Mutating a minibinder against a nuclear transport factor 2 family protein

The target is a nuclear transport factor 2 family protein from an unclassified Amycolatopsis.

Target sequence: MTQAVVSRETLAEIQDFYARQVQAMDNGRYAEFADTFAEDCAFTPVKNQSTAHGRQAIVAKLDDFARTLSGNGEQRRHWMSMSVIDEAGPGEYDVVSYALVTNTAPGEPPKLHWSGEIVDRLVREGDRLRVRTRAVNSDSIA

Starting binder: SAAEQDRELVGDLYFYYPLGGLSLADVRAGIEYIRQARREEPDAPIAHDDVMAYVLEARARRAQ

Folding the sequences together gives this model.
């Protein structure tokens, strides 16, 4: 008996979705990254803190990030893997993934910047998957 | 309210942490700035850009 196990095709689709999402972020394609969120999304960057509501709020934060924090000569990479996917309803998926962020300055060994879990509700809108809700559980924060 | 504004400022710091733009030390510096600014002026708005300028200045001092 498979408990909320999605098809191989859906598993591959969700893995591809995350790969494209994180590579958009890592390569500064912030409009593309923001488009992976539903228009009415909710993003909670840490438990019991402010929640960003809507894709436009994500865009605003990414614009500020790009202006003030994005360039210091380091290569940033987001790694999402080990996703556990449960079907929550037709075209809706609960996904918990492990995630790492590495920063590498030219000529230096890579550094582990961050480790945590990403807890998502994904929804299908037409032929596209989008993040309806995202909560981030940072391992360094209780 | 001031409390709601301050929570949003802290939320921004935690939004940038897993994105890789801020270290945990940077986040802590930003929170300390917000706390001190609120103690000094309980009702005045705290500017996002002032928080970020302080964070980056504090980062630069730690790197020396």
């Amino acid at each position: 008996m498979t408990q909320a196990v999605v098809s191989r095709e859906t598993l591959a689709e969700i893995q591809d979705f995350y790969a494209r999402q994180v590579q958009a972020m890592d390569n500064g394609r912030y409009a593309e990254f923001a488009d992976t969120f539903a228009e009415d999304c909710a993003f909670t960057p840490v438990k019991n803190q402010s929640t960003a509501h809507g894709r436009q709020a994500i865009v605003a934060k990414l614009d500020d990030f790009a202006r003030t924090l994005s360039g210091n000569g380091e290569q940033r990479r987001h790694w999402m893997s080990m996703s556990v996917i449960d079907e929550a309803g037709p075209g809706e998926y609960d996904v918990v993934s492990y995630a790492l962020v590495t920063n590498t300055a030219p000529g230096e060994p890579p550094k582990l910047h961050w480790s945590g879990e990403i807890v998502d509700r994904l929804v299908r809108e037409g032929d596209r998957l989008r993040v309806r809700t995202r909560a981030v559980n940072s391992d360094s924060i209780a | 309210s001031a409390a709601e504004q301050d929570r949003e400022l802290v939320g921004d710091l935690y939004f940038y942490y897993p994105l890789g733009g801020l270290s945990l030390a940077d986040v802590r510096a930003g929170i300390e700035y917000i706390r001190q600014a609120r103690r000094e002026e309980p009702d005045a708005p705290i500017a996002h850009d002032d928080v970020m300028a302080y964070v980056l200045e504090a980062r630069a001092r730690r790197a020396q």

All structures and outcomes described here come from computational prediction, and real binding may differ.

The first mutant changes the binder's tyrosine 17 to lysine and histidine 48 to tyrosine. Tyr17, in the first helix, packs against target His113, Trp114 and Ile141 and hydrogen-bonds to Ser140; His48, in the third, hydrogen-bonds to target Asp64. The mutant is predicted to bind far worse than the starting design. The model cannot place it reliably. A charge on a largely hydrophobic patch may be responsible, though either mutation could contribute.

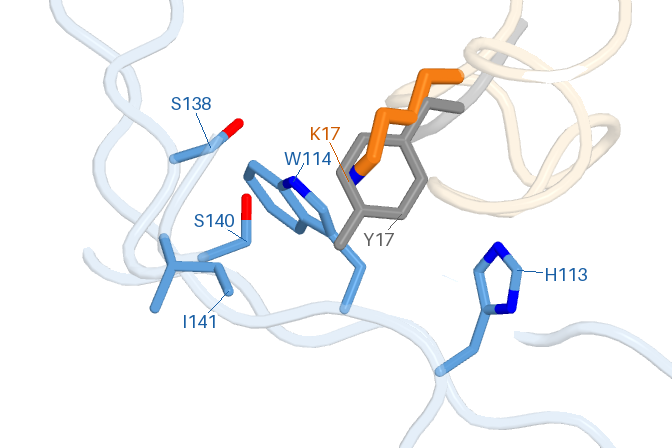
Tyrosine 17 to lysine near target His113, Trp114 and Ile141, with the old side chain gray, the new one orange and target residues blue. The close-ups each come from a single predicted structure, whose polar contacts are dashed; a bond that most other predictions lack is treated as absent in the text.

The starting design remains the incumbent, the best so far, and now has aspartate 12 changed to methionine and aspartate 49 to tryptophan. Asp12 forms a salt bridge with target Lys61, while Asp49 lies near the like charge of target Asp64. This mutant ranks far lower. No dependable binding mode emerges, perhaps because the salt bridge is gone or the indole is hard to accommodate.

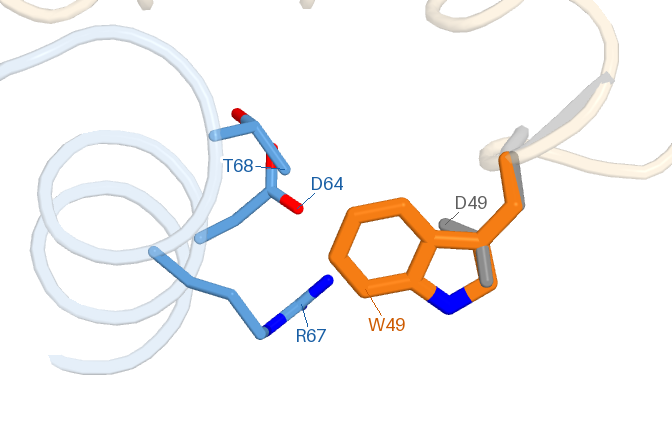
Aspartate 49 to tryptophan, laid onto the earlier pose beside target Asp64, Arg67 and Thr68.

In the loop after the first helix, glycine 20 goes to tyrosine and leucine 22 to serine. Their backbones hydrogen-bond to target Arg76 and His113, respectively, and Leu22 packs against target Leu69. By the model, the mutant is much less likely to bind. Its position is uncertain, but the loop plausibly needs glycine's compactness, leucine's hydrophobic contact, or both.

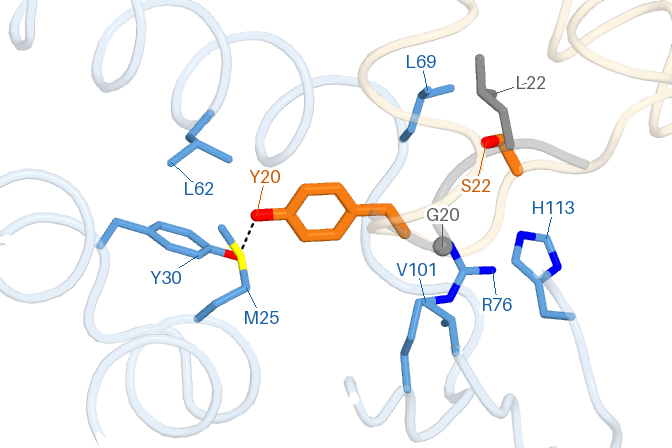
Glycine 20 to tyrosine and leucine 22 to serine, near target Leu69, Arg76 and His113.

Phenylalanine 15 to tyrosine adds a hydroxyl to a first-helix ring that rests against target Phe43, Pro45 and Lys61. The result is expected to be a weaker binder. With no reliable complex to inspect, the inference is that this site favors a plain ring over one with a polar tip.

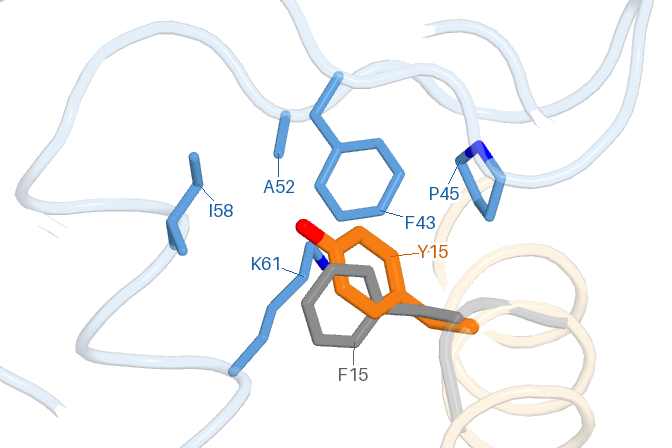
Phenylalanine 15 to tyrosine among target Phe43, Pro45 and Lys61.

The next mutant combines phenylalanine 15 to glutamate with leucine 56 to serine. Phe15 occupies the site just described, whereas Leu56, in the third helix, only grazes target Thr68 and Leu69. Predicted binding is far worse, and no convincing arrangement is found. Burying a carboxylate is probably costly even near target Lys61, although the serine may share the blame.

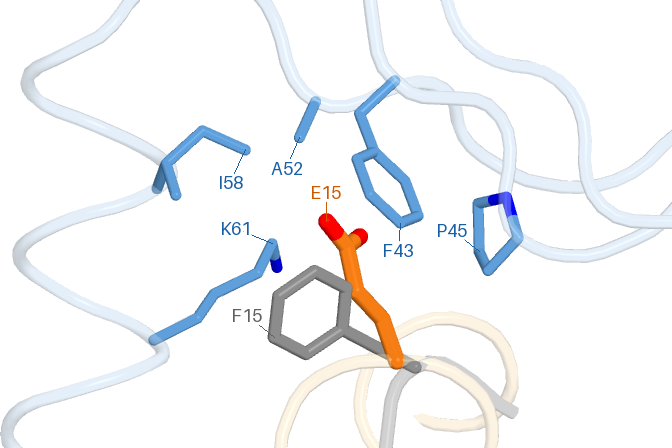
Phenylalanine 15 to glutamate, overlaid on the earlier pose with target Phe43, Pro45 and Lys61.

Histidine 48 to tyrosine is now made alone, replacing the ring that packs on and hydrogen-bonds to target Asp64. The modelled interface improves, and this mutant becomes the incumbent. Tyr48 packs against target Asp64 and Thr68, hydrogen-bonding to the backbone of the former and to the latter. Its longer reach along the target helix apparently outweighs hydrogen bonds lost from binder Tyr16 and Tyr17. The result also points to Lys17 as the liability in the first mutant.

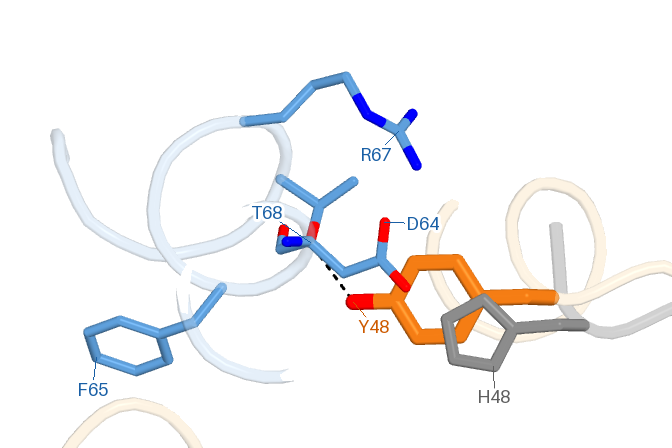
Histidine 48 to tyrosine beside target Asp64 and Thr68.

On this background, tyrosine 14 goes to phenylalanine, leucine 19 to isoleucine and leucine 22 to alanine. Tyr14 touches target Val46, Gln49 and Ile141, Leu19 touches Met25 and Phe65, and Leu22 touches Leu69. The mutant ranks lower. Ile19 keeps the leucine's contacts, but Phe14 loses target Ile141 and Ala22 loses Leu69. These losses may explain the decline, despite a little new packing elsewhere.

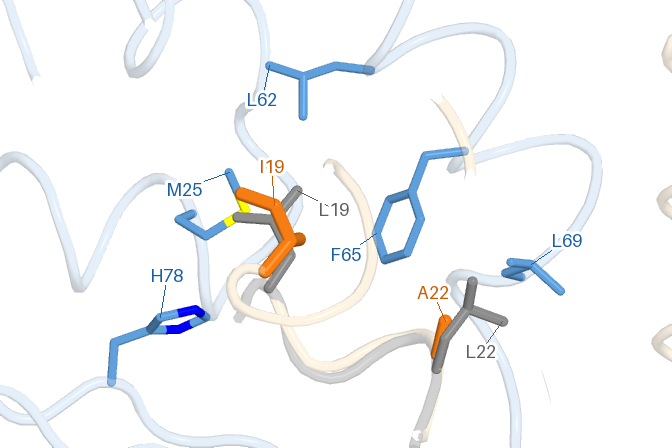
Leucine 19 to isoleucine and leucine 22 to alanine, with target Met25, Phe65 and Leu69.

Glutamate 8 to histidine is paired with phenylalanine 15 to arginine. Glu8, early in the first helix, hardly reaches target Ser50, while Phe15 lies against target Phe43, Pro45 and Lys61. A much weaker binder is expected. The model settles on no trustworthy complex; the likelier cause is arginine, which brings positive charge to a hydrophobic site beside a lysine.

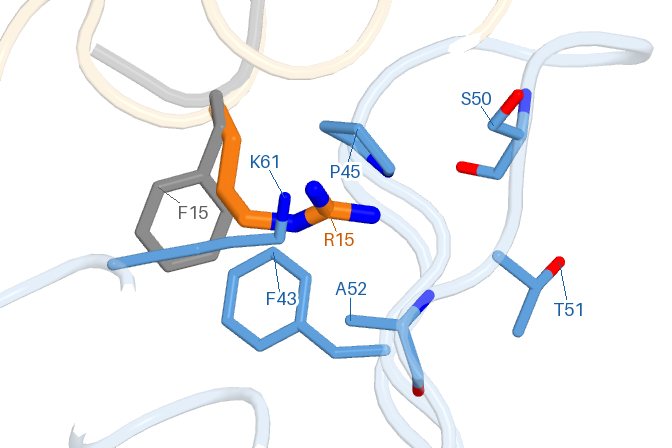
Phenylalanine 15 to arginine, superimposed on the earlier pose near target Phe43, Pro45 and Lys61.

The following mutant changes tyrosine 17 to leucine, proline 18 to tyrosine and alanine 63 to arginine. Tyr17 packs on target His113, Trp114 and Ile141, Pro18 touches target Trp114 and Val136, and Ala63 makes no lasting contact. It is predicted to bind better, and all three mutations pass into the incumbent. Tyr18 keeps the proline's partners, reaches target Met25, Phe33 and Phe43, and hydrogen-bonds to Arg134. Leu17 still packs on target Trp114 and Ile141, both new residues form backbone hydrogen bonds to Trp114, and Arg63 stays unengaged. Fuller occupation of a hydrophobic pocket is a plausible explanation, although no mutation is tested separately.

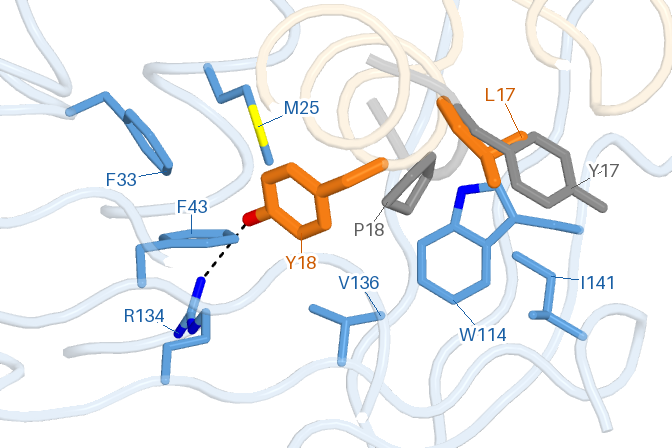
Proline 18 to tyrosine and tyrosine 17 to leucine, with target Met25, Phe33, Phe43, Trp114 and Arg134.

Phenylalanine 15 to isoleucine replaces a ring that now touches target Leu62 as well as Phe43, Pro45 and Lys61. The modelled interface deteriorates. Ile15 retains target Pro45 and Lys61 but misses Phe43 and Leu62, suggesting that hydrophobicity is not enough without the ring's reach and shape.

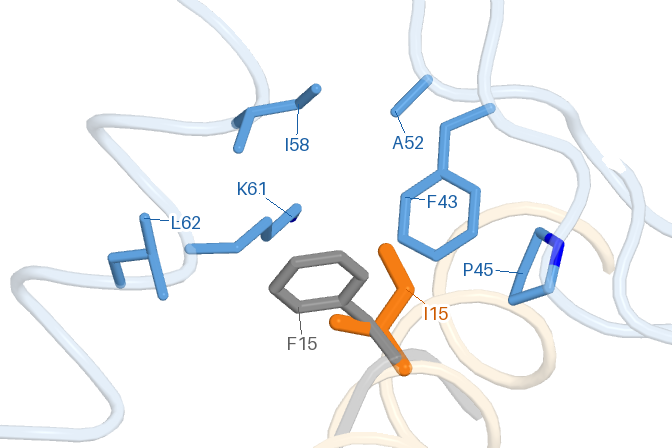
Phenylalanine 15 to isoleucine among target Phe43, Pro45, Lys61 and Leu62.

Next, glutamate 8 goes to methionine and phenylalanine 15 to glutamine. Glu8 only brushes target Lys61, while Phe15 spans the site from target Phe43 to Leu62. This mutant ranks far below the incumbent. Met8 gains packing on target Ser50, and Gln15 keeps the ring's partners except Leu62. A polar amide probably substitutes poorly for an aromatic surface even when it touches similar neighbors.

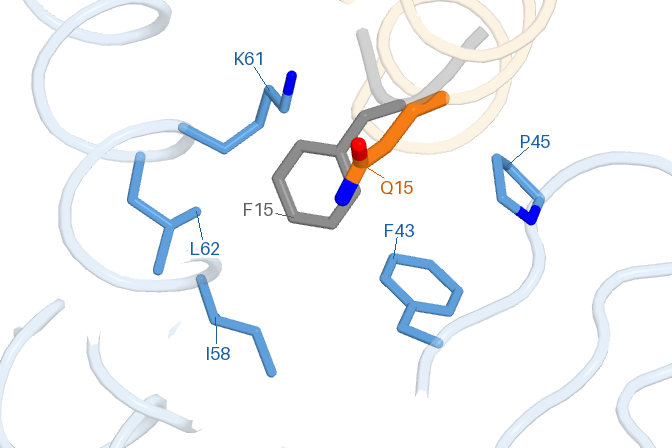
Phenylalanine 15 to glutamine near target Phe43, Pro45, Lys61 and Leu62.

Methionine 52 to aspartate alters a third-helix residue that packs against target Leu69. The model makes binding much less likely and offers no secure placement. A short, charged side chain presumably cannot cover the leucine as methionine does, and it may also destabilize the binder's helix.

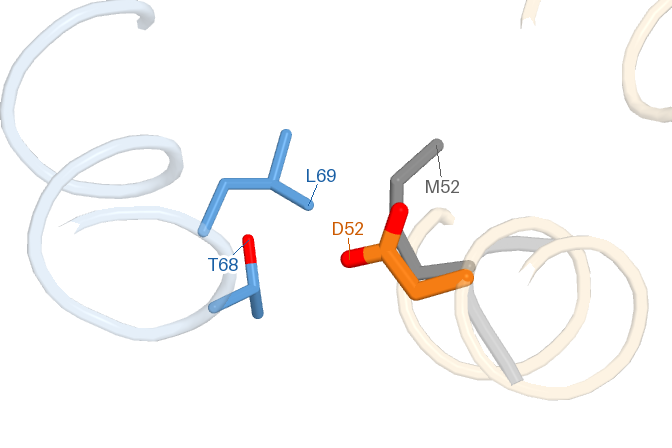
Methionine 52 to aspartate, laid onto the earlier pose beside target Thr68 and Leu69.

Phenylalanine 15 to tyrosine returns, with tyrosine 48 to tryptophan and aspartate 49 to phenylalanine. Phe15 sits in its hydrophobic site, Tyr48 hydrogen-bonds to target Asp64 and Thr68, and Asp49 now forms a salt bridge with target Arg67. The combination is predicted to bind worse. Tyr15 hydrogen-bonds to the backbone of target Phe43, Ser50 and Ala52, but Trp48 scarcely meets the target and Phe49 has no stable partner. The new bonds seemingly fail to repay the cost of burying a hydroxyl and losing third-helix contacts.

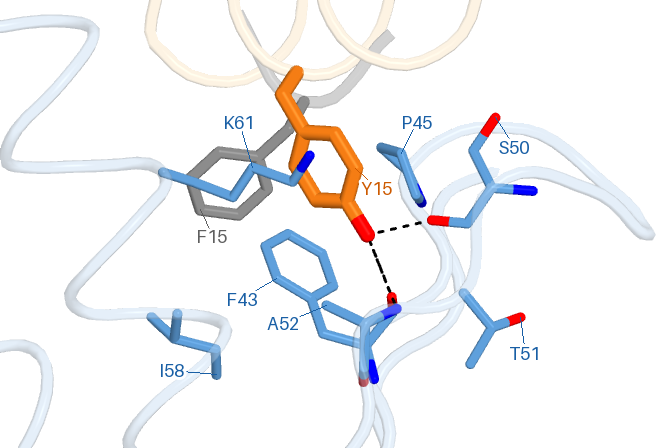
Phenylalanine 15 to tyrosine with target Phe43, Pro45, Ser50 and Ala52.

Tyrosine 48 to lysine removes the ring that packs on and hydrogen-bonds to target Asp64 and Thr68. The ranking is essentially unchanged, and the incumbent keeps its tyrosine. Lys48 forms a salt bridge with target Asp64, so charge pairing appears to be a comparable way of engaging this helix.

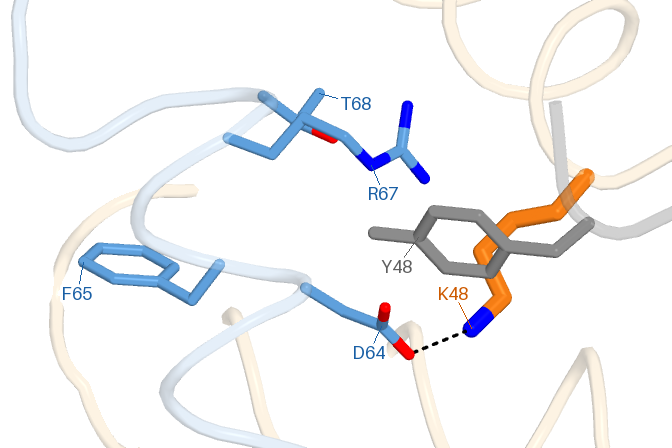
Tyrosine 48 to lysine beside target Asp64 and Thr68.

Another mutant changes leucine 17 to valine, glycine 20 to glutamine and aspartate 49 to tryptophan. Leu17 packs on target Trp114 and Ile141, Gly20 lightly touches target residues including Arg76, Asn103 and His113, and Asp49 pairs with target Arg67. It is expected to be a far weaker binder. No reliable complex is obtained. Shorter reach at 17, crowding at 20 and the lost salt bridge could each contribute.

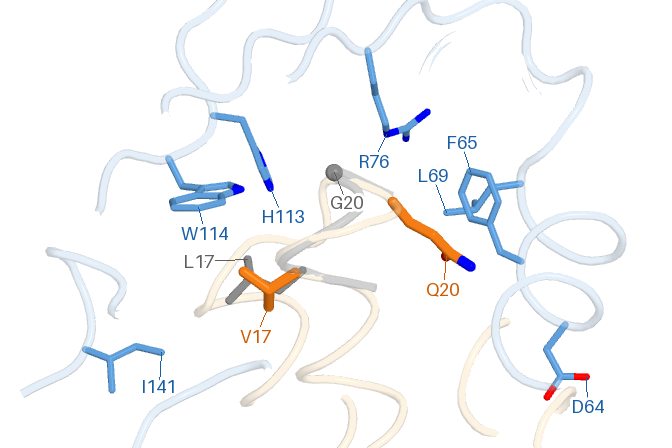
Glycine 20 to glutamine and leucine 17 to valine, near target Arg76, His113, Trp114 and Ile141.

In the first helix, arginine 7 goes to glutamine and tyrosine 16 to phenylalanine. Arg7 makes only glancing contact with target Ser50; Tyr16 packs on target Lys61, Phe65 and Leu69 and hydrogen-bonds to the Lys61 backbone. By the model, this mutant is more likely to bind, and it becomes the incumbent. The Gln7 backbone hydrogen-bonds to target Ser50, and Phe16 packs on target Asp64, Phe65 and Leu69. The hydroxyl thus seems dispensable on this largely nonpolar surface, though the gain cannot be assigned to either mutation.

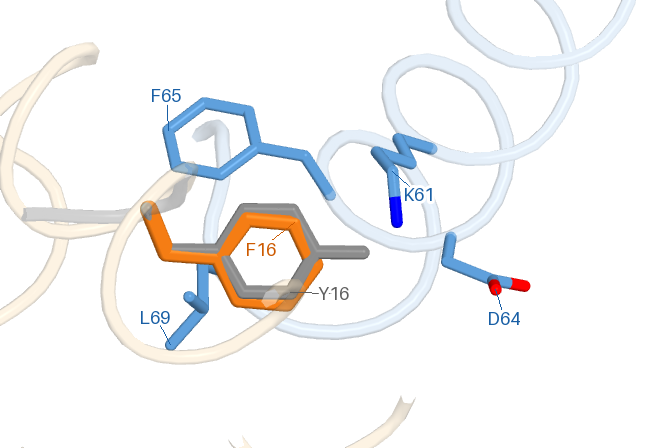
Tyrosine 16 to phenylalanine against target Lys61, Asp64, Phe65 and Leu69.

Glutamate 8 to aspartate is then combined with leucine 24 to tyrosine. Glu8 skims target Ser50 and Lys61, and Leu24, in the second helix, packs on target Ile141. The mutant ranks lower. Tyr24 adds packing on target Trp114 and Ser140 and a hydrogen bond to Ser138, while Asp8 remains peripheral. These contacts do not explain the decline, but Gln7 loses its bond to target Ser50 and Phe15 loses Pro45, so the first helix may sit less well.

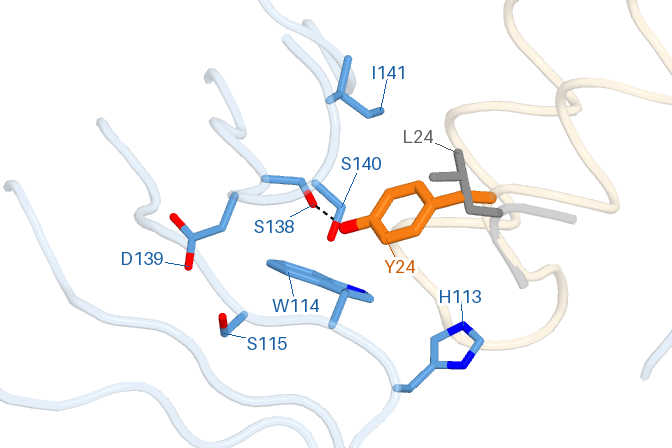
Leucine 24 to tyrosine near target Trp114, Ser138, Ser140 and Ile141.

Leucine 22 to glutamate and leucine 24 to alanine replace the side chains that cover target Leu69 and Ile141, respectively. The modelled interface deteriorates sharply. Glu22 keeps the backbone hydrogen bond to target His113 but loses Leu69, and Ala24 merely brushes target Ser140. Stripping hydrophobic cover from both patches is the probable cause.

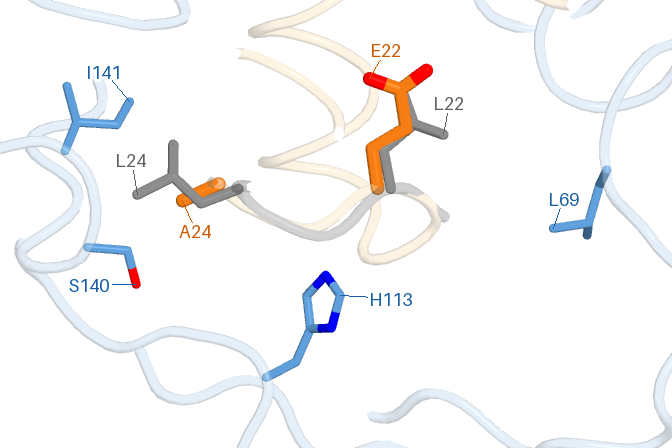
Leucine 22 to glutamate and leucine 24 to alanine, with target Leu69, His113, Ser140 and Ile141.

The incumbent is therefore the best design overall. It carries Gln7, Phe16, Leu17, Tyr18, Tyr48 and Arg63, ranks far above the starting design, and has a confidently predicted interface.

Final binder: SAAEQDQELVGDLYFFLYLGGLSLADVRAGIEYIRQARREEPDAPIAYDDVMAYVLEARARRRQ

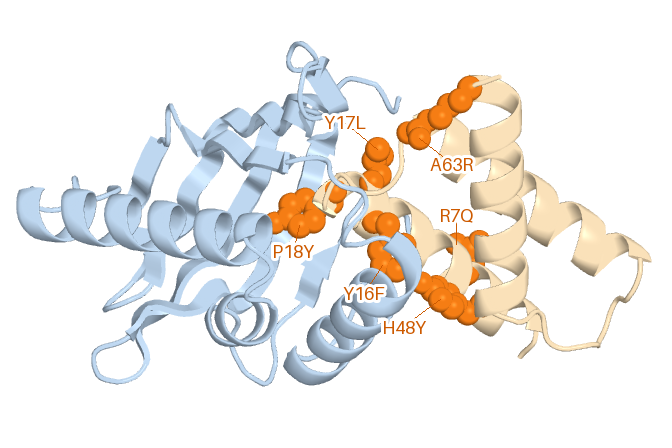
The final complex, with the target pale blue, the binder pale orange and side chains that differ from the start as orange spheres.

For this target, the predictions favor a hydrophobic, aromatic-rich stretch at binder positions 14 to 19. The clearest preference is phenylalanine at 15, against target Phe43, Pro45, Lys61 and Leu62, since every mutant replacing it ranks lower. The favored design also has Tyr14 on target Val46 and Ile141, Phe16 and Leu19 around target Phe65, Leu17 on target Trp114, and Tyr18 filling the pocket of target Met25, Phe33 and Phe43 while bonding to Arg134. Beyond this stretch, the model favors glycine at 20, hydrophobic Leu22 and Met52 against target Leu69, and Leu24 against target Ile141, though most of these preferences rest on combined mutations.

Polar contacts complete the predicted interface: tyrosine or lysine at binder position 48 engages target Asp64, and aspartates at 12 and 49 pair with target Lys61 and Arg67. The predictions argue against charge at 15, 17, 22 or 52, bulk at 20, large aromatics at 49, and trading established hydrophobic packing for extra hydrogen bonds.